User: Which surface of the bacterial Cupin 2 conserved barrel domain-containing protein is in play for this nanobody?

Target: MIITRLYNDEKGESHFTDIEVEIFDSGNIGKLSEKFPVNEIIFRETSGDYYYDFHNAPQRQFIILLEGEIQIETSLGEVRNFKAGEVLLVEDTEGKGHKTKSVDGKLRRSIFVTLGDNDVKIE

Starting nanobody: QVQLQESGGGLVQAGGSLRLSCAASGSISSIHKMGWYRQAPGKQRELVAAIYSKGSTFYANSVKGRFTISRDNAANTVYLQMNSLKPEDTAVYYCNVMDYIGGYFREQYWGQGTQVTVSS

A model of the two together, with the target as the first chain:
């Protein structure tokens, strides 16, 4: 299962990379990943005119998009669009951060799942 | 609402020092980032230095080793010590505070700006 990671490097620039979350055959229930410890879940609705200039993730967190299409721009100008069904791991907690905006004018629904103090690698 | 009170700008000769301060007051939920941006005439505003809620810091390459950011958490105050100033450091310096709630960015606040002028 492929998810997008957004992170900062030692110079404070933000970047995208793709992560494969390994899933294993688990019989009749399908394929499962290993368990990842998490801290909090947050349900969010935002209007379709959302725009935020450069800002950081406040902590390591997953963003699960349920509705709406968003665009994220890194500090070096790389742009990606994300839509319903996509999962992001957002970890640019320091440096220049990223921009986020709505691109389809629709209500945005998303779930945030924070990692808290859990030192978990999602690689 | 959050209010930002900046001070410490002025005119200084190259090689000199200035210390900027910015005090945040008002309804603050969770500050993740306090920092300083600067903007010279005709240029885009750039991040100069930041300090984060866990105490880590960021510096632009152009100021590393010359500038030091620090924070007084009890007073919600951020400082920028600027040493070995160069004419290219001349800009309006803006305090920035980023407020978060529930794992998402809520609001950012800007100071009015303080002029720093470095003469050769």
């Amino acid at each position: 299962m492929i998810i997008t990671r957004l992170y900062n490097d030692e110079k404070g620039e933000s970047h995208f990379t793709d992560i494969e979350v390994e899933i294993f055959d688990s019989g009749n229930i399908g394929k499962l990943s290993e368990k990842f410890p998490v801290n909090e879940i947050i349900f969010r609705e935002t209007s379709g005119d959302y725009y935020y200039d450069f800002h950081n993730a406040p902590q390591r967190q997953f963003i699960i998009l349920l509705e709406g299409e968003i665009q994220i721009e890194t500090s070096l100008g790389e742009v990606r669009n994300f839509k319903a069904g996509e999962v992001l791991l957002v970890e640019d907690t320091e440096g220049k951060g990223h921009k986020t905006k709505s691109v389809d004018g629709k209500l945005r629904r998303s779930i945030f799942v924070t990692l808290g103090d859990n030192d978990v690698k999602i690689e | 609402q959050v209010q930002l009170q900046e001070s410490g700008g002025g005119l200084v000769q190259a090689g000199g020092s200035l210390r900027l301060s910015c005090a945040a007051s008002g309804s603050i939920s969770s500050i993740h980032k306090m920092g300083w941006y600067r903007q010279a005439p005709g240029k885009q505003r750039e991040l100069v230095a930041a300090i984060y809620s866990k105490g880590s810091t960021f510096y632009a390459n152009s100021v590393k080793g010359r500038f030091t950011i620090s924070r007084d958490n009890a007073a919600n105050t951020v400082y920028l010590q600027m040493n070995s100033l160069k004419p290219e450091d001349t800009a309006v310096y803006y305090c920035n505070v980023m407020d978060y709630i529930g794992g998402y960015f809520r609001e950012q606040y800007w100071g009015q700006g303080t002029q720093v002028t470095v003469s050769s």

Model: The site spans strand residues of the target, including I42, R44, Q61, F112 and T114, and loops around Y52 to Q59 and T93 to K96. Numbering is sequential along each chain, with no antibody scheme. All structures and effects on binding here are computed, not measured.

User: Each substitution goes into the running best nanobody, for now the starting one. What does Y104→P do?

Model: The starting nanobody has no reliable placement on the target, so this CDR3 tyrosine has no assignable partners. Proline, which restricts the backbone, is predicted to destabilize the complex. The mutant also lacks a clear pose, so contacts cannot say why.

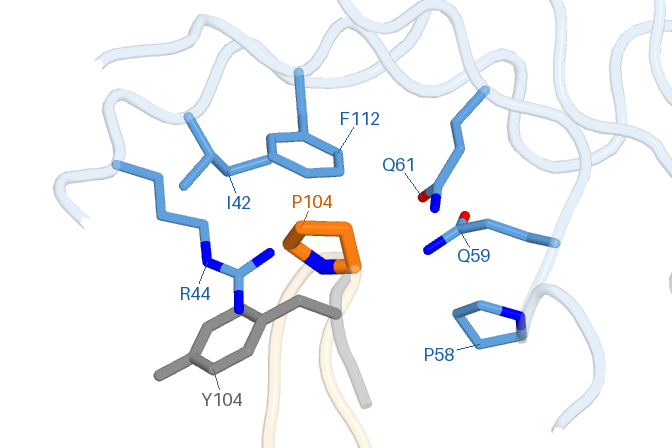
Y104→P, with the old side chain gray, the new one orange, and target residues including I42, R44 and F112 blue. Throughout, dashed lines are the polar contacts of just the one model drawn; the discussion ignores those that don't recur across predictions.

User: And F58→Y, in CDR2?

Model: This adds a hydroxyl to a ring whose partners are unknown. Predicted stability is essentially unchanged, the pose stays uncertain, and phenylalanine is kept.

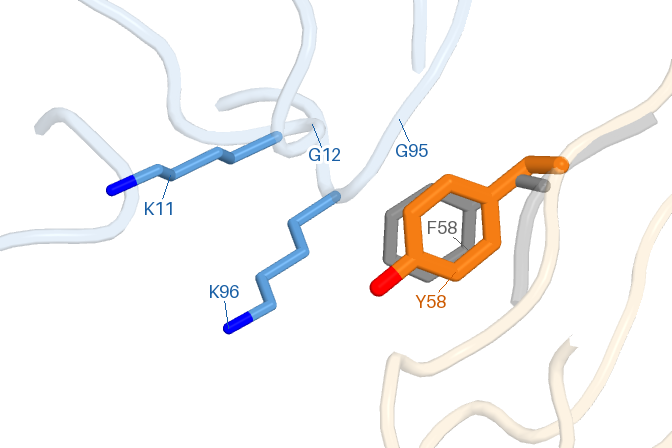
F58→Y beside target K11, G12, G95 and K96.

User: What about G103→S?

Model: Giving this CDR3 glycine a small polar side chain has no appreciable predicted effect. Placement remains unresolved, and the substitution is not kept.

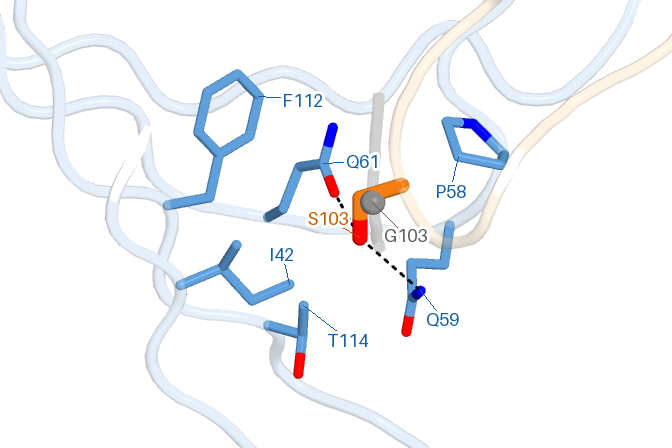
G103→S with target residues including P58, Q59 and Q61.

User: How does F58→W fare?

Model: Enlarging the CDR2 ring is predicted to destabilize the complex. Since tyrosine is tolerated, tryptophan may be too bulky, though no dependable pose supports that guess.

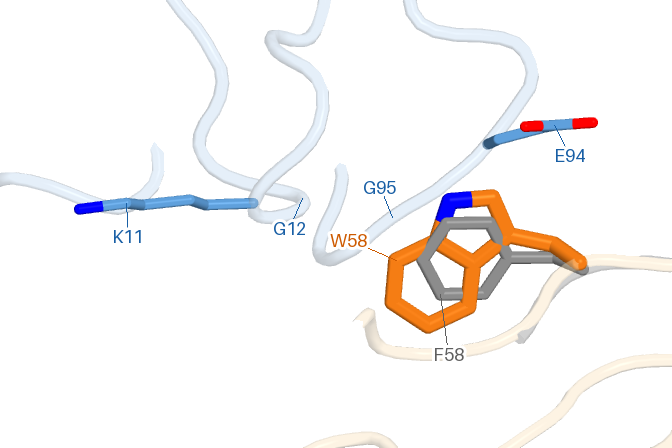
F58→W near target K11, G12, E94 and G95, with the old binder laid onto the new pose.

User: What happens with S56→E?

Model: A small CDR2 hydroxyl gives way to a longer, negatively charged side chain, which is predicted to destabilize the complex. There are no trustworthy contacts to explain it.

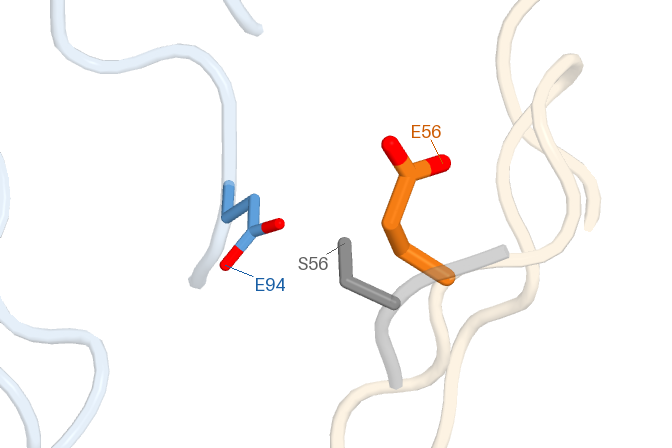
S56→E beside target E94.

User: And K54→G?

Model: This removes a positive charge from CDR2 and frees its backbone. The prediction is a destabilized complex, and with no settled pose, either change could be responsible.

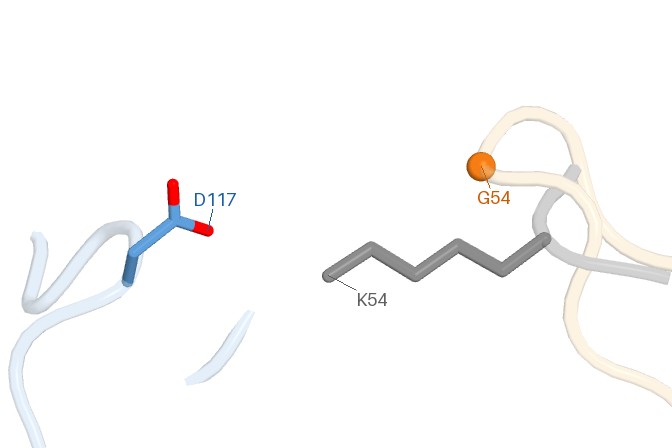
K54→G beside target D117.

User: What does G103→K do?

Model: A long, positive side chain in place of the CDR3 glycine is predicted to destabilize the complex. Serine is tolerated here, so size or charge may matter, but the placement is too uncertain to tell.

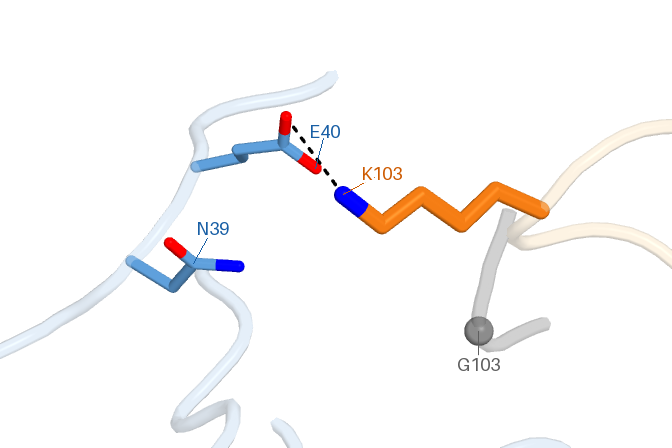
G103→K near target N39 and E40, with the old binder laid onto the new pose.

User: How about R106→T?

Model: This CDR3 arginine likewise has no assignable partners. Threonine is predicted to stabilize the complex, and the mutant becomes the running best. The nanobody now has a defined pose, yet its T106 makes no consistent target contact. Losing a long, charged side chain may help the loop settle, but that is only an inference.

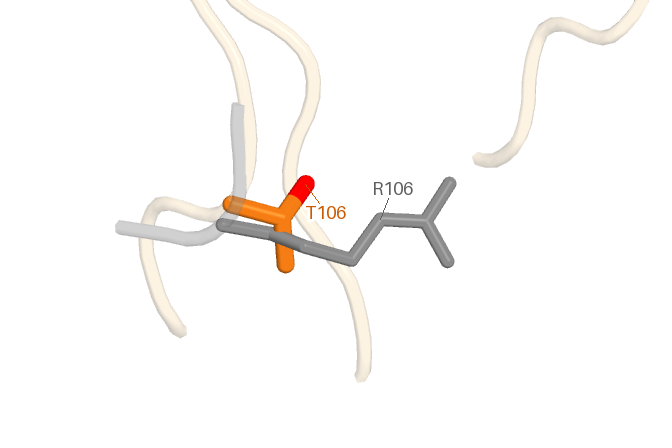
R106→T, with no target residue close enough to be drawn.

User: What does F58→I do on that background?

Model: The nanobody's F58 rests against target K11, G12 and G95. Isoleucine is predicted to destabilize the complex severely, and the defined pose disappears. Glycines leave backbone exposed, which a flat ring probably covers better than a branched side chain.

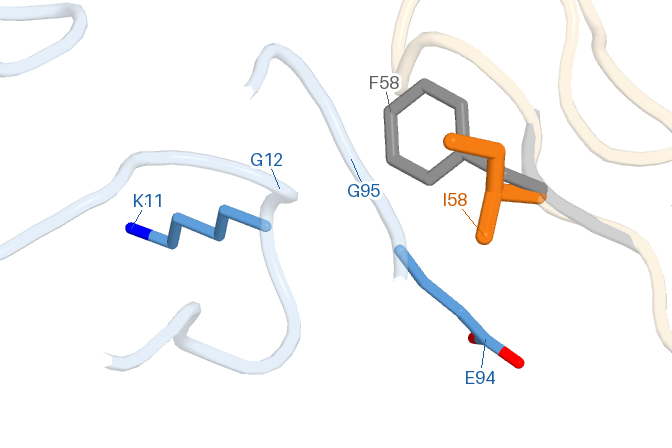
F58→I near target K11, G12, E94 and G95, with the mutant laid onto the earlier design's pose.

User: And F105→Y?

Model: In CDR3, F105 lies against target Y52 and H55. Adding a hydroxyl is predicted to destabilize the complex, leaving no reliable placement. The polar group may be hard to accommodate beside those rings.

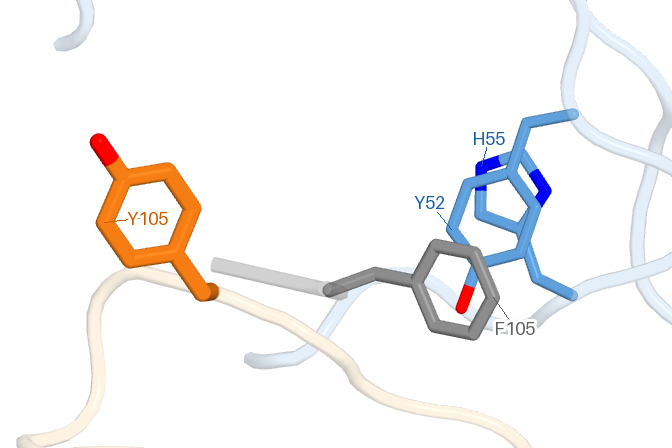
F105→Y beside target Y52 and H55.

User: What about M98→F?

Model: This CDR3 methionine touches target H55. With phenylalanine, the modelled complex is destabilized and its pose becomes uncertain. A rigid ring may not fit where a flexible chain does.

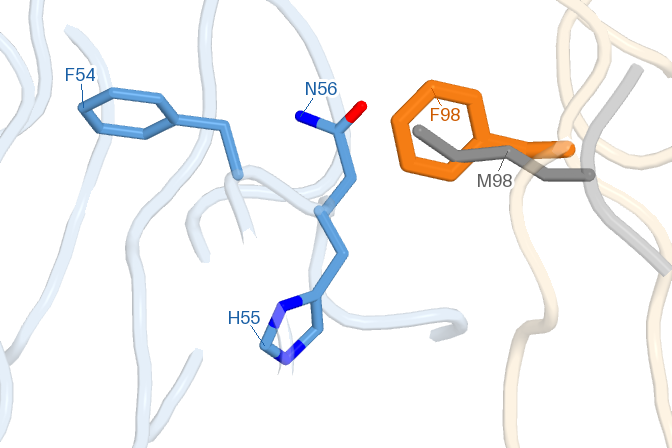
M98→F with target F54, H55 and N56.

User: And M98→S?

Model: Replacing that same partner of target H55 with serine is also predicted to destabilize the complex, again without a clear pose. Serine probably offers too little nonpolar surface, so the two mutants suggest a need for both reach and flexibility.

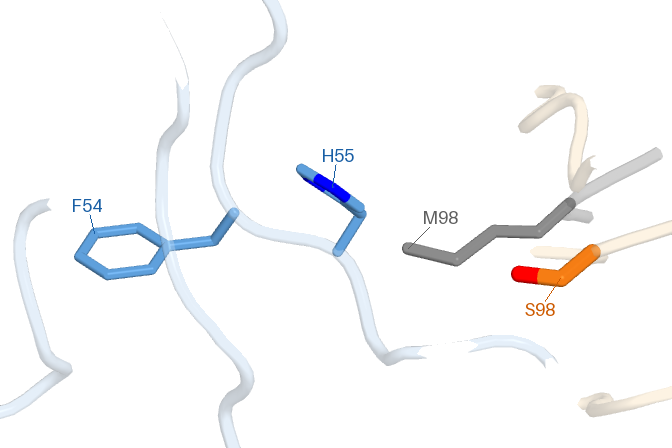
M98→S with target F54 and H55.

User: What does Y104→P do with R106→T present?

Model: Here the nanobody's Y104 contacts target R44 and F112. This time proline is predicted to stabilize the complex, and it joins the running best. P104 sits against target I42 and F112, neighbouring F105 gains target I42 and R44, and CDR1's H32 gains a hydrogen bond to the backbone of target T93. In exchange, nanobody K33 and Y100 lose hydrogen bonds to target N56, and F105 leaves target Y52.

Proline seems to reshape CDR3 toward the hydrophobic strand surface. Its opposite effect in the starting nanobody shows that the predicted benefit depends on R106→T.

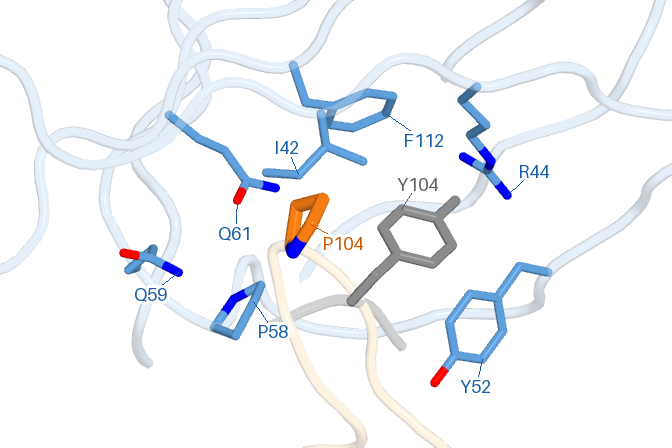
Y104→P with target residues including I42, R44, Y52 and F112.

User: How does the nanobody's own Y52→R fare?

Model: This CDR2 tyrosine leans on target E94 and hydrogen-bonds to the backbone of target G95. Arginine is predicted to destabilize the complex greatly, and no dependable pose remains. A nearby acid evidently does not ensure that a positive charge helps; the ring and hydroxyl probably matter more.

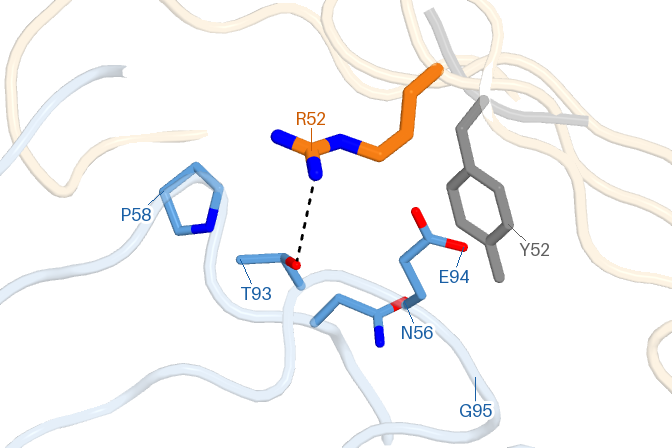
Y52→R with target residues including T93, E94 and G95.

User: What about F58→I in the current running best?

Model: The nanobody's F58 now covers target K11 and G12. Once more, isoleucine is predicted to destabilize the complex, though less sharply. It touches target E94 instead, consistent with a ring suiting the original patch better.

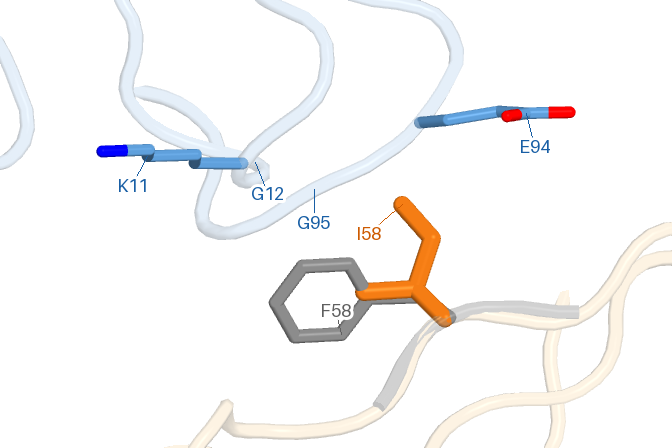
F58→I beside target K11, G12, E94 and G95.

User: And Y100→I?

Model: Y100 in CDR3 rests on target P58. Isoleucine is predicted to stabilize the complex substantially and is carried forward. It keeps that contact, while nanobody H32 gains packing against target T93, and P104 against target T114. A more compact hydrophobic side chain may let the surrounding loops sit closer.

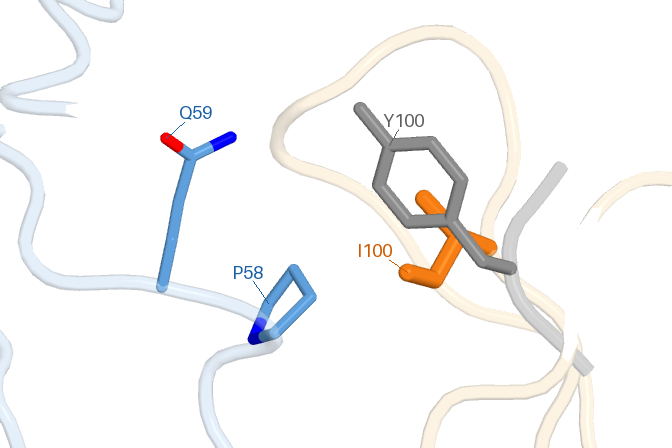
Y100→I beside target P58 and Q59.

User: What happens with H32→M?

Model: In CDR1, H32 touches target P58 and T93 and hydrogen-bonds to the latter's backbone. Methionine is predicted to destabilize the complex. It contacts target N56 and P58 but loses T93, and the missing hydrogen bond is a plausible cause.

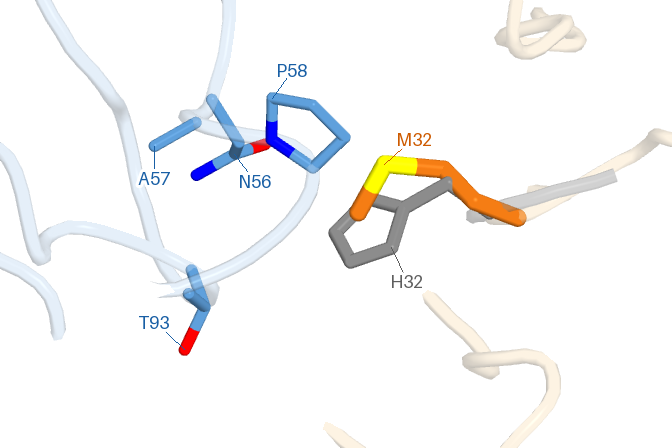
H32→M with target N56, A57, P58 and T93.

User: And P104→G?

Model: The nanobody's P104 nestles against target I42, F112 and T114, with a backbone hydrogen bond to target Q61. Glycine is predicted to destabilize the complex strongly. Only the hydrogen bond survives, suggesting that the ring's packing, its rigidity or both are important.

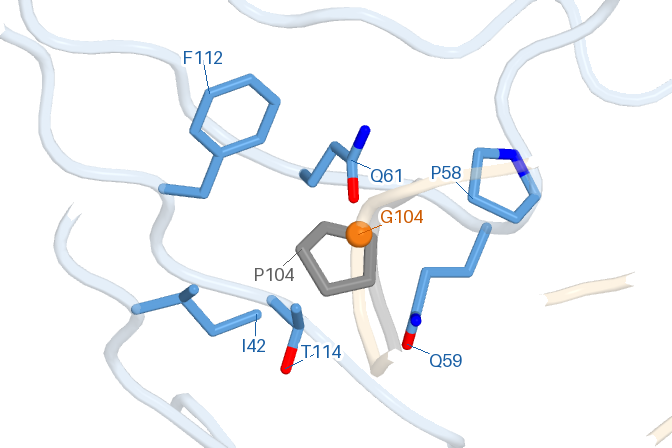
P104→G with target residues including I42, Q61, F112 and T114.

User: Which design is best overall?

Model: It is Y100→I + Y104→P + R106→T, a combination predicted to stabilize the complex greatly relative to the start, with a confidently modelled interface.

Final nanobody: QVQLQESGGGLVQAGGSLRLSCAASGSISSIHKMGWYRQAPGKQRELVAAIYSKGSTFYANSVKGRFTISRDNAANTVYLQMNSLKPEDTAVYYCNVMDIIGGPFTEQYWGQGTQVTVSS

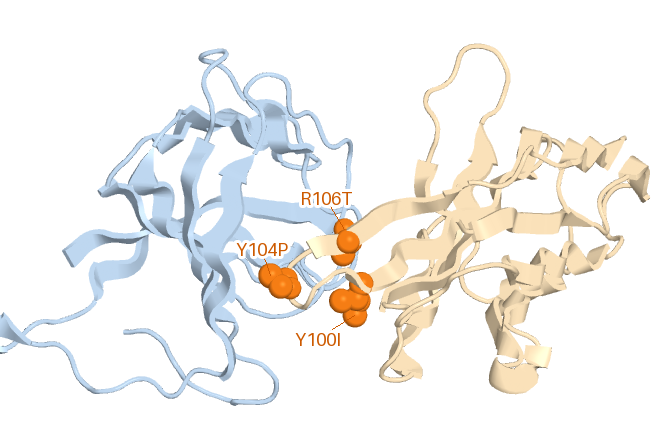
The whole final complex, with the target pale blue, the binder pale orange and side chains that differ from the start as orange spheres.

User: What does this target want from a binder?

Model: In CDR3, the predictions favor proline at 104 and phenylalanine at 105 over target I42 and F112, a compact hydrophobic residue at 100 on target P58, and methionine at 98 against target H55 and N56. Threonine is preferred to arginine at 106, and in the final model it hydrogen-bonds to target Y52 and touches target P58.

In the other loops, they favor histidine at 32 and tyrosine at 52, bonding to the target backbone at T93 and G95 respectively, and a single aromatic ring at 58 over target K11 and G12. Nanobody K54 forms a modelled salt bridge with target D117, and S56 a hydrogen bond with target E94, which may explain why glycine at 54 and glutamate at 56 fare poorly.

The predictions also argue against methionine at nanobody position 32, arginine at 52, isoleucine or tryptophan at 58, phenylalanine or serine at 98, lysine at 103, glycine at 104 and tyrosine at 105. Such preferences can depend on the surrounding loop, as proline at 104 shows.